Interviewer: The target is a DUF2493 domain-containing protein: MRVLVCGGRHWSDKAPIRNVLNLIPKIEVLIEGEARGADRLAKKVAGKRKIPVKELSAKWDKHGKAAGPIRNRKMLDEGDPDIVLAFHRNLEKSKGTRDMLQKAVSEGVPAAVCRE

The starting antibody Fv, with heavy (HC) and light (LC) chains each numbered sequentially, is: VH: EVQLQQSGPELVQPGASVKISCKTSGYDISFHATHWVKQSHGKSLEWIGGIYVRRGFISYKQSFKDKATLTVDKSSSTAYMELNSLTSEDSAVYYCATKNFDYWGQGTLVTVSA VL: DILLTQSPAILSVSPGERVSFSCRASQSVDVELHWFQQRINGSPRLLIEYVSVLASGIPSRFSGSGSGTDFTLTINSVESEDIADYYCQQQYQNPLTFGSGTKLEIK

Designer: Every structure and binding outcome here is a computational prediction, not a measurement.

Interviewer: If tryptophan in place of LC Tyr50 is the only difference from the starting design, does binding stay the same?

Designer: Yes, it is predicted to stay about the same. Either ring rests against the target's helical Ala66, Pro69 and Ile70, so the larger one finds no new partner. The starting design remains the incumbent.

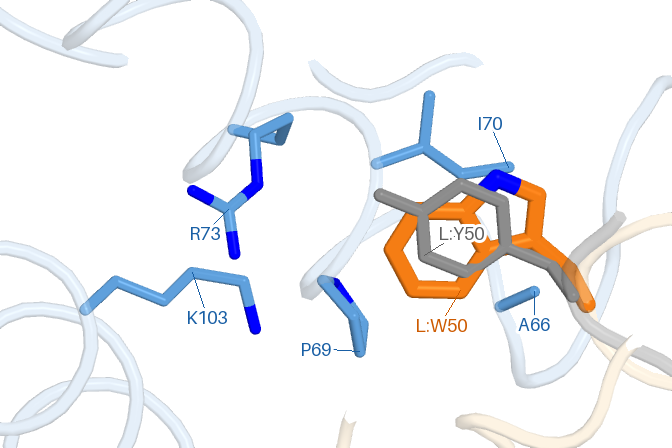
Tryptophan (orange) in place of LC Tyr50 (gray), with target Ala66, Pro69, Ile70 and Arg73 (blue). Only one of the repeated predictions is pictured each time, with dashes for its possible hydrogen bonds; the discussion ignores those that don't recur across predictions.

Interviewer: Do serine in place of HC Arg54 and threonine in place of HC Lys99 leave binding intact?

Designer: No, predicted binding is badly impaired, and the mutant cannot be placed reliably on the target. HC Arg54 forms salt bridges with target Asp80 and Asp82, and HC Lys99 with Asp77 and Glu107. Short, neutral side chains cannot replace those charge pairs, though either change could dominate the loss.

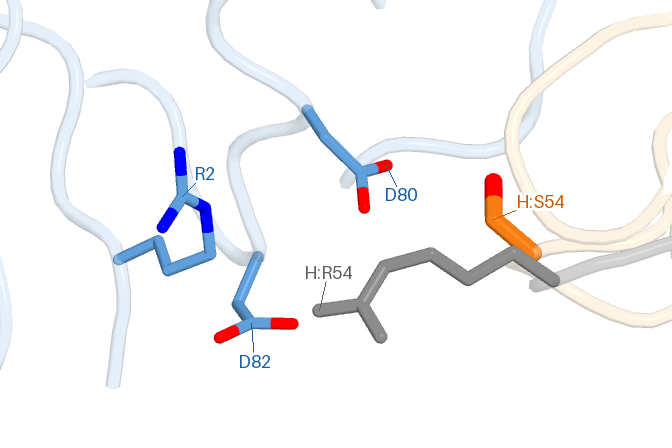
Serine in place of HC Arg54, with target Arg2, Asp80 and Asp82.

Interviewer: Is tyrosine in place of HC Phe57 an improvement?

Designer: No, the prediction is roughly equal. Both rings in this CDR-H2 position lie against target Glu107 and Gly108, and the hydroxyl adds no contact. HC Arg55 loses its salt bridge to target Asp80 without evident cost.

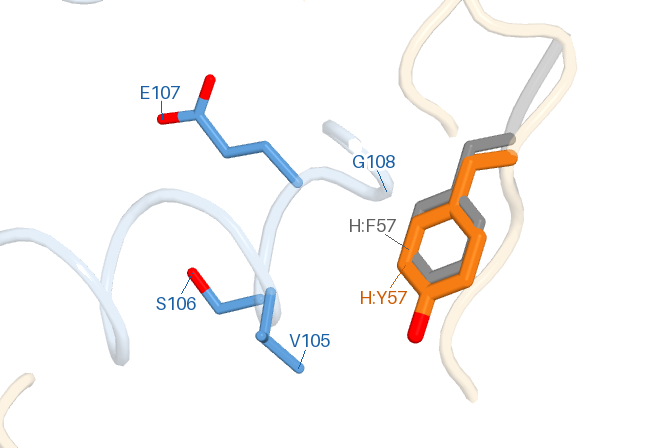
Tyrosine in place of HC Phe57, with target Ser106, Glu107 and Gly108.

Interviewer: Do isoleucine in place of LC Val53 and lysine in place of LC Asn94 give the target a stronger partner?

Designer: Yes, a stronger one is predicted, and it becomes the incumbent. LC Ile53 keeps valine's contact with target His63. In CDR-L3, asparagine only grazes target Ser106, whereas the longer lysine lies against it and hydrogen-bonds to its backbone. HC Phe57 also reaches Ser106, and LC Glu32 pairs with target Arg73. The lysine is a plausible contributor, but neither change is tested alone.

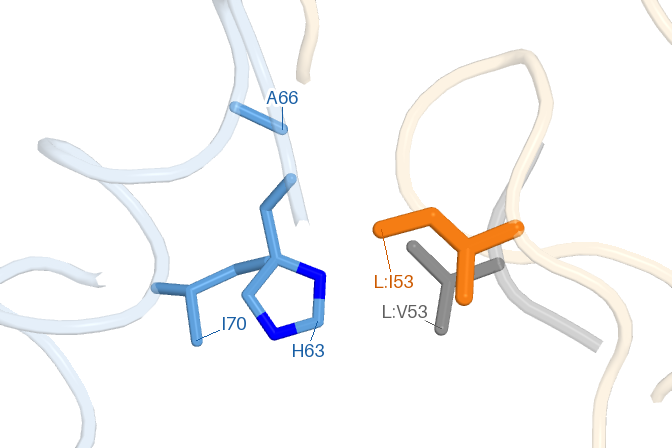
Isoleucine in place of LC Val53, with target His63, Ala66 and Ile70.

Interviewer: Do isoleucine in place of HC Phe57 and tyrosine in place of LC Ile53 improve recognition?

Designer: No, modelled recognition worsens sharply. Phenylalanine covers target Ser106, Glu107 and Gly108, while the branched isoleucine merely brushes Glu107. LC Tyr53 adds target Lys62 to its His63 contact, but nearby LC Tyr50 loses Ala66 and a hydrogen bond to Arg73. Either the missing ring or the added bulk could be responsible.

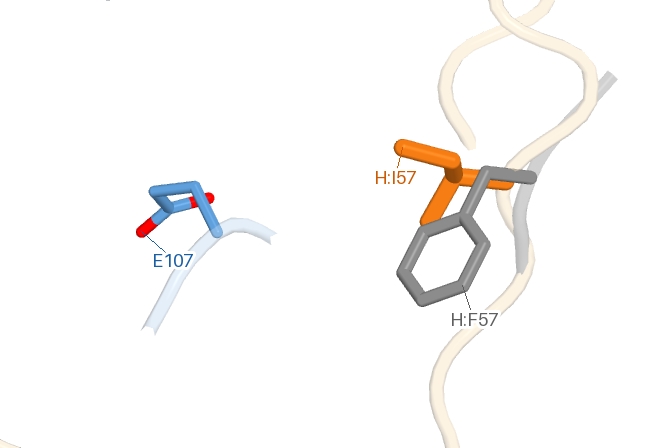
Isoleucine in place of HC Phe57, with target Glu107 and the old binder overlaid on the new pose.

Interviewer: With histidine in place of HC Asn100 as the only difference, does binding stay the same?

Designer: No, it is predicted to increase, making this mutant the incumbent. At this CDR-H3 position, the previous incumbent's asparagine scarcely reaches the target's helical Arg73 and Asp77. Histidine lies against Arg73 and hydrogen-bonds to Asp77, suggesting that a polar ring serves both. LC Glu49 and LC Tyr50 also gain contacts with Arg73, while HC Arg55 and HC Lys99 give up some of theirs.

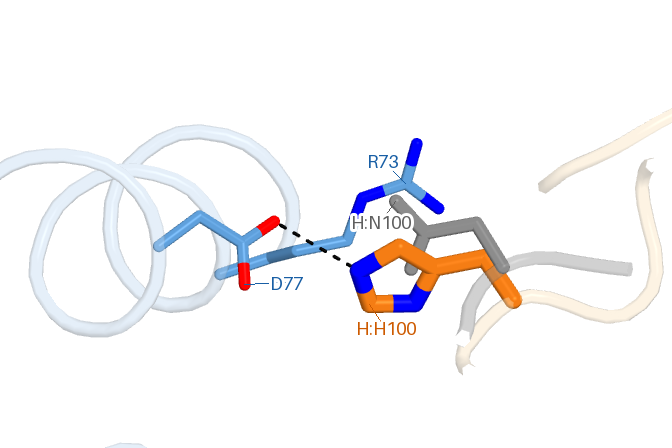
Histidine in place of HC Asn100, with target Arg73 and Asp77.

Interviewer: Does binding survive tryptophan in place of HC Phe57 together with phenylalanine in place of LC Tyr50?

Designer: No, it falls steeply in the prediction. HC Trp57 loses target Ser106, LC Phe50 loses Ala66, and both HC Tyr52 and HC Lys99 stop resting against Glu107. The bigger ring may disturb the fit around Glu107, but the missing hydroxyl could matter too.

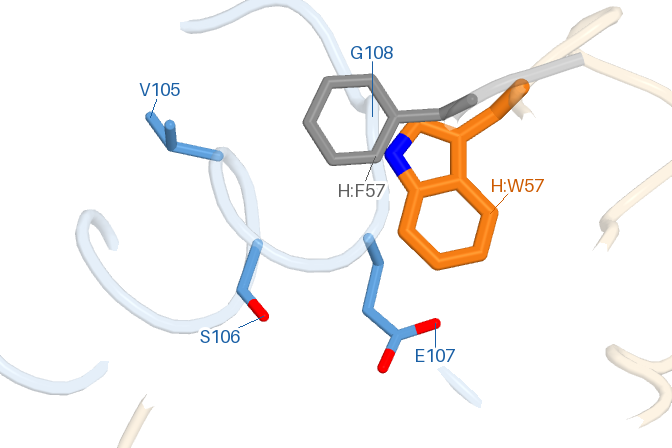
Tryptophan in place of HC Phe57, with target Ser106, Glu107 and Gly108.

Interviewer: Are proline in place of LC Val31 and arginine in place of LC Glu32 an improvement?

Designer: No, they are predicted to be a large step backward. Proline keeps target Pro69 but loses valine's contacts with Lys65 and Ala66. Glutamate pairs with target Lys103 while sitting near the like-charged Asp99. Arginine reverses this, pairing with Asp99 and hydrogen-bonding to Gln102 but facing Lys103. It trades one repulsion for another, and proline may also distort CDR-L1.

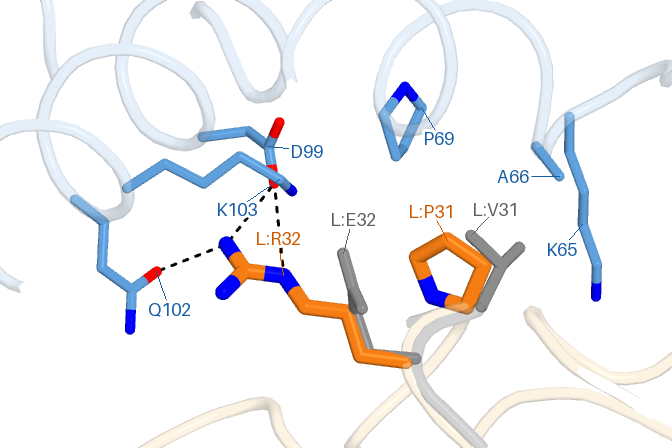
Proline in place of LC Val31 and arginine in place of LC Glu32, with target Lys65, Ala66, Pro69, Asp99, Gln102 and Lys103.

Interviewer: On the present incumbent, does tyrosine in place of HC Phe57 make a stronger partner?

Designer: No, an equivalent one is expected. Tyrosine preserves the contacts with target Ser106, Glu107 and Gly108, so the shared six-membered ring seems to be what counts.

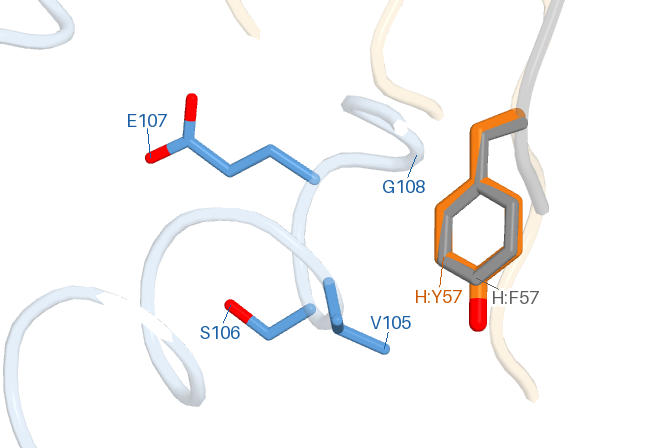
Tyrosine in place of HC Phe57, with target Ser106, Glu107 and Gly108.

Interviewer: Does tryptophan in place of LC Tyr50 improve recognition in this setting?

Designer: No, computed recognition is essentially unaffected. Tyrosine now touches target Ala66, Ile70 and Arg73. The wider ring adds Pro69, apparently to little benefit.

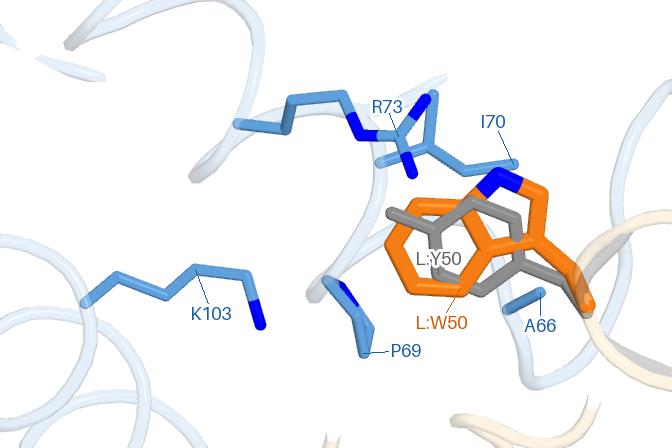
Tryptophan in place of LC Tyr50, with target Ala66, Pro69, Ile70 and Arg73.

Interviewer: If tyrosine in place of HC Phe57 is combined with tryptophan in place of LC Tyr50, does binding stay the same?

Designer: Yes, roughly, according to the prediction. HC Tyr57 holds the same target residues and LC Trp50 again adds Pro69. Each is neutral alone, and combining them reveals no hidden gain.

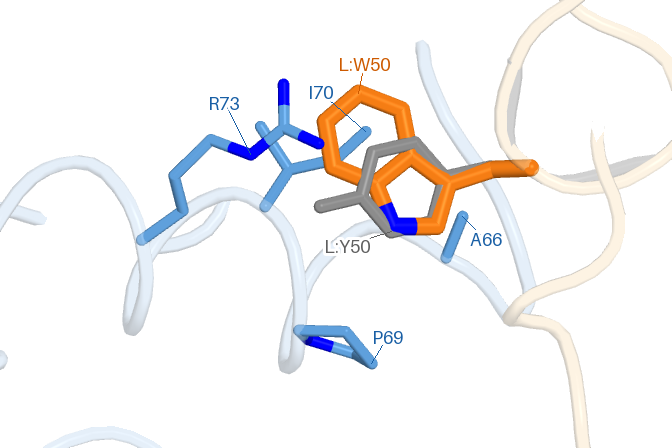
Tryptophan in place of LC Tyr50, with target Ala66, Pro69, Ile70 and Arg73.

Interviewer: Do lysine in place of LC Tyr92 and tryptophan in place of LC Leu96 leave binding intact?

Designer: Yes, and they are predicted to improve it, so this is the new incumbent. Tyrosine's backbone hydrogen bond to target Gln102 disappears, and lysine only skims Asp99 and Gln102. Tryptophan just reaches target Ser106, where leucine has no lasting contact, and LC Lys94 settles against that serine. These light contacts do not really explain the gain.

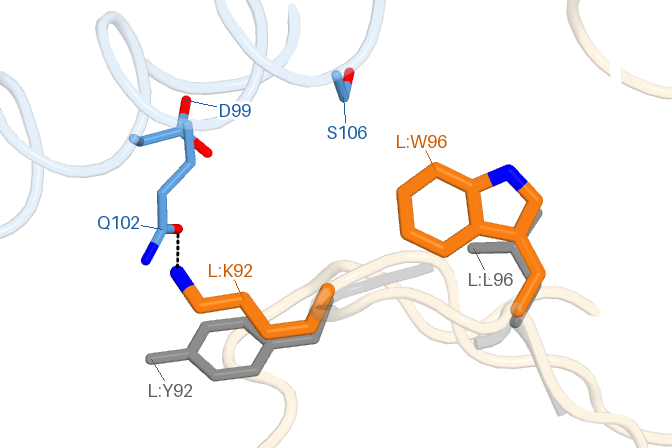
Lysine in place of LC Tyr92 and tryptophan in place of LC Leu96, with target Asp99, Gln102 and Ser106.

Interviewer: Is methionine in place of HC Phe57 an improvement?

Designer: No, it is a predicted step backward. Methionine retains target Glu107 and Gly108 but loses Ser106, and HC Arg54 no longer rests against Asp80. A flexible chain probably covers this surface less well than a flat ring.

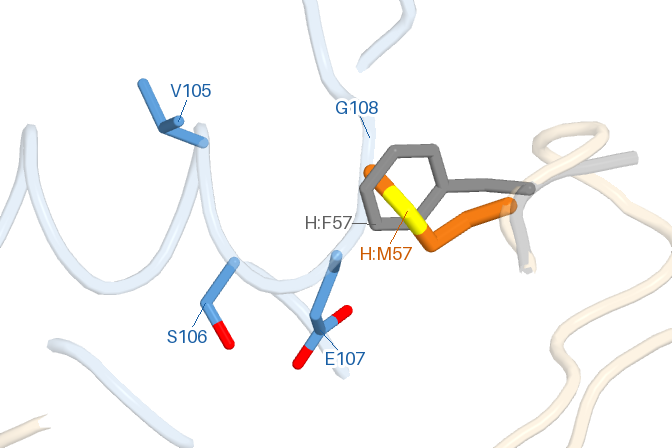
Methionine in place of HC Phe57, with target Ser106, Glu107 and Gly108.

Interviewer: Does lysine in place of HC Arg54 give the target a stronger partner?

Designer: No, the modelled partner is about equivalent. Arginine bridges the target's loop residues Asp80 and Asp82, while lysine pairs only with Asp80. With the positive charge kept, the Asp82 bridge appears dispensable.

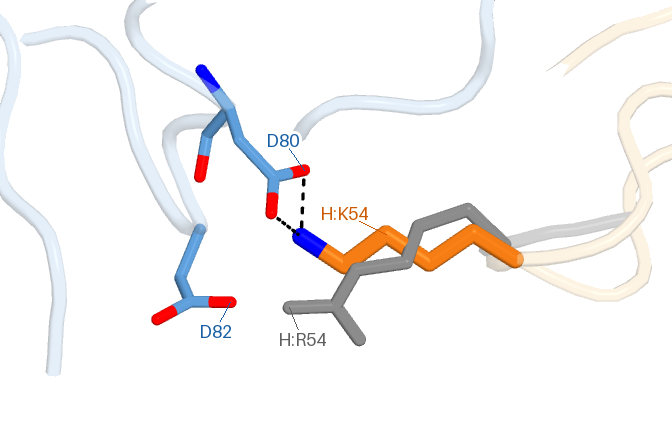
Lysine in place of HC Arg54, with target Asp80 and Asp82.

Interviewer: With the latest CDR-L3 changes present, does tryptophan in place of LC Tyr50 improve recognition?

Designer: No, predicted recognition hardly moves. It keeps target Ala66, Ile70 and Arg73 and adds Pro69, but tyrosine seems to cover enough of this helix already.

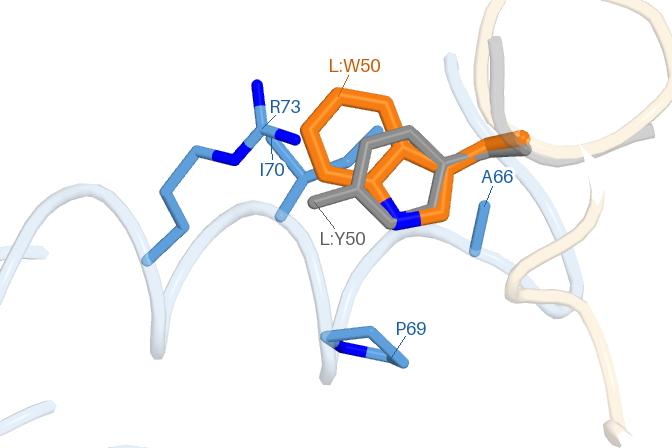
Tryptophan in place of LC Tyr50, with target Ala66, Pro69, Ile70 and Arg73.

Interviewer: With leucine in place of HC Tyr52 and asparagine in place of LC Lys92, does binding stay the same?

Designer: No, it is expected to decrease. Tyrosine lies against target Glu107, which leucine hardly reaches, and HC Lys99 loses its contact and salt bridge with that glutamate. Asparagine gives up lysine's faint contacts with target Asp99 and Gln102. The loosening around Glu107 is a likely cause, though the changes are not separated.

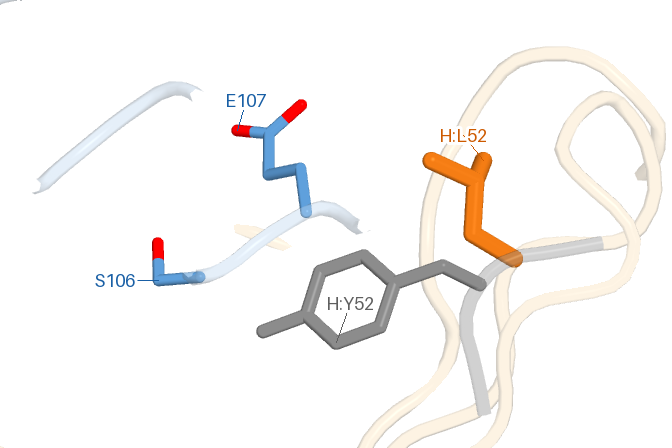
Leucine in place of HC Tyr52, with target Ser106 and Glu107.

Interviewer: Do tryptophan in place of LC Tyr50 and asparagine in place of LC Gln93 leave binding intact?

Designer: Yes, it is essentially untouched in the prediction. Tryptophan adds target Pro69 as before. Asparagine hydrogen-bonds to target Gln102, where glutamine has no stable contact, and so does the LC Lys92 backbone. Such bonds may merely replace bonds to water.

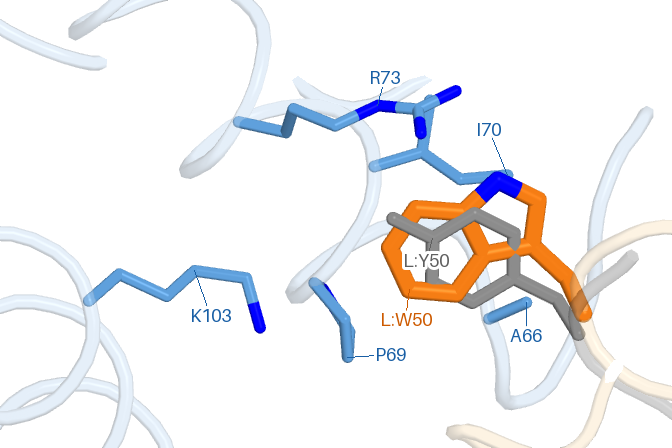
Tryptophan in place of LC Tyr50, with target Ala66, Pro69, Ile70 and Arg73.

Interviewer: Do tyrosine in place of HC Phe57 and tryptophan in place of LC Tyr50 improve on this incumbent?

Designer: No, they are predicted to be roughly equal to it. LC Trp50 gains target Pro69, while HC Tyr57 keeps Glu107 and Gly108 but loses Ser106. That serine contact alone therefore seems not to decide which residues work at HC position 57.

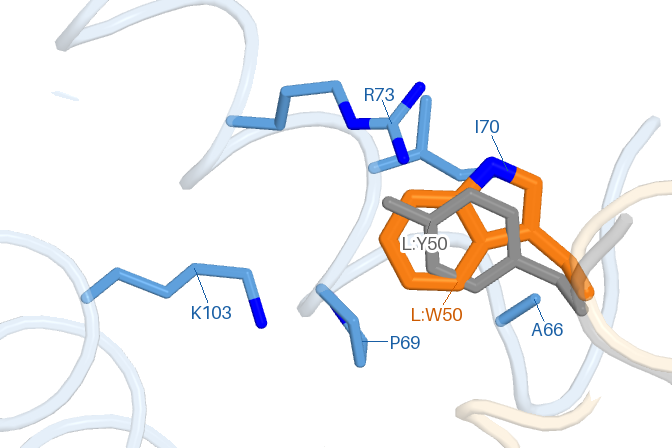
Tryptophan in place of LC Tyr50, with target Ala66, Pro69, Ile70 and Arg73.

Interviewer: Which design is best overall?

Designer: The incumbent carrying HC His100 with LC Ile53, Lys92, Lys94 and Trp96. It is predicted to bind far better than the start, with a confidently modelled interface: VH: EVQLQQSGPELVQPGASVKISCKTSGYDISFHATHWVKQSHGKSLEWIGGIYVRRGFISYKQSFKDKATLTVDKSSSTAYMELNSLTSEDSAVYYCATKHFDYWGQGTLVTVSA VL: DILLTQSPAILSVSPGERVSFSCRASQSVDVELHWFQQRINGSPRLLIEYVSILASGIPSRFSGSGSGTDFTLTINSVESEDIADYYCQQQKQKPWTFGSGTKLEIK

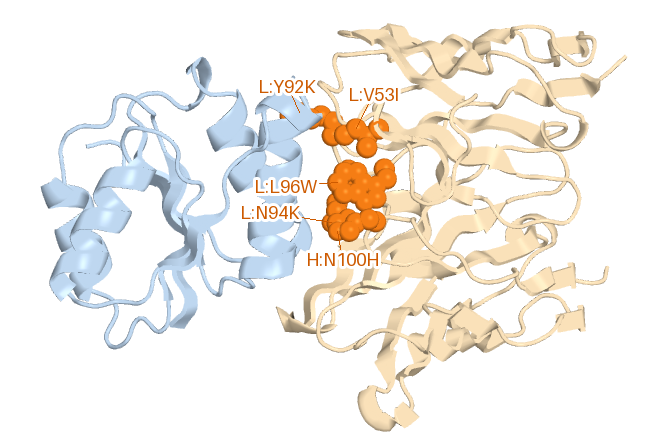
The final complex, with the target pale blue, the binder pale orange and the changed side chains as orange spheres.

Interviewer: What does this target want from a binder?

Designer: The predictions favor positive charges facing its acidic patch: arginine or lysine at HC 54 and arginine at HC 55 toward Asp80 and Asp82, and lysine at HC 99 toward Asp77 and Glu107. They favor tyrosine at HC 52 and phenylalanine or tyrosine at HC 57 around Glu107. Histidine at HC 100, against Arg73 and Asp77, is the one gain traced to a single change.

On the light chain, tyrosine or tryptophan at LC 50 suits the helix bearing Ala66 and Ile70. LC Val31 and LC Ile53 supply aliphatic contacts nearby, LC Glu32 and LC Glu49 pair with target Lys103 and Arg73, and LC Lys94 holds Ser106. LC Lys92 and LC Trp96 are favored together, for unclear reasons.

The predictions argue against methionine at HC 57. On evidence from paired changes only, they also discourage stripping the charges from HC 54 and 99, losing the ring at HC 52, isoleucine or tryptophan at HC 57, and proline with a charge reversal in CDR-L1.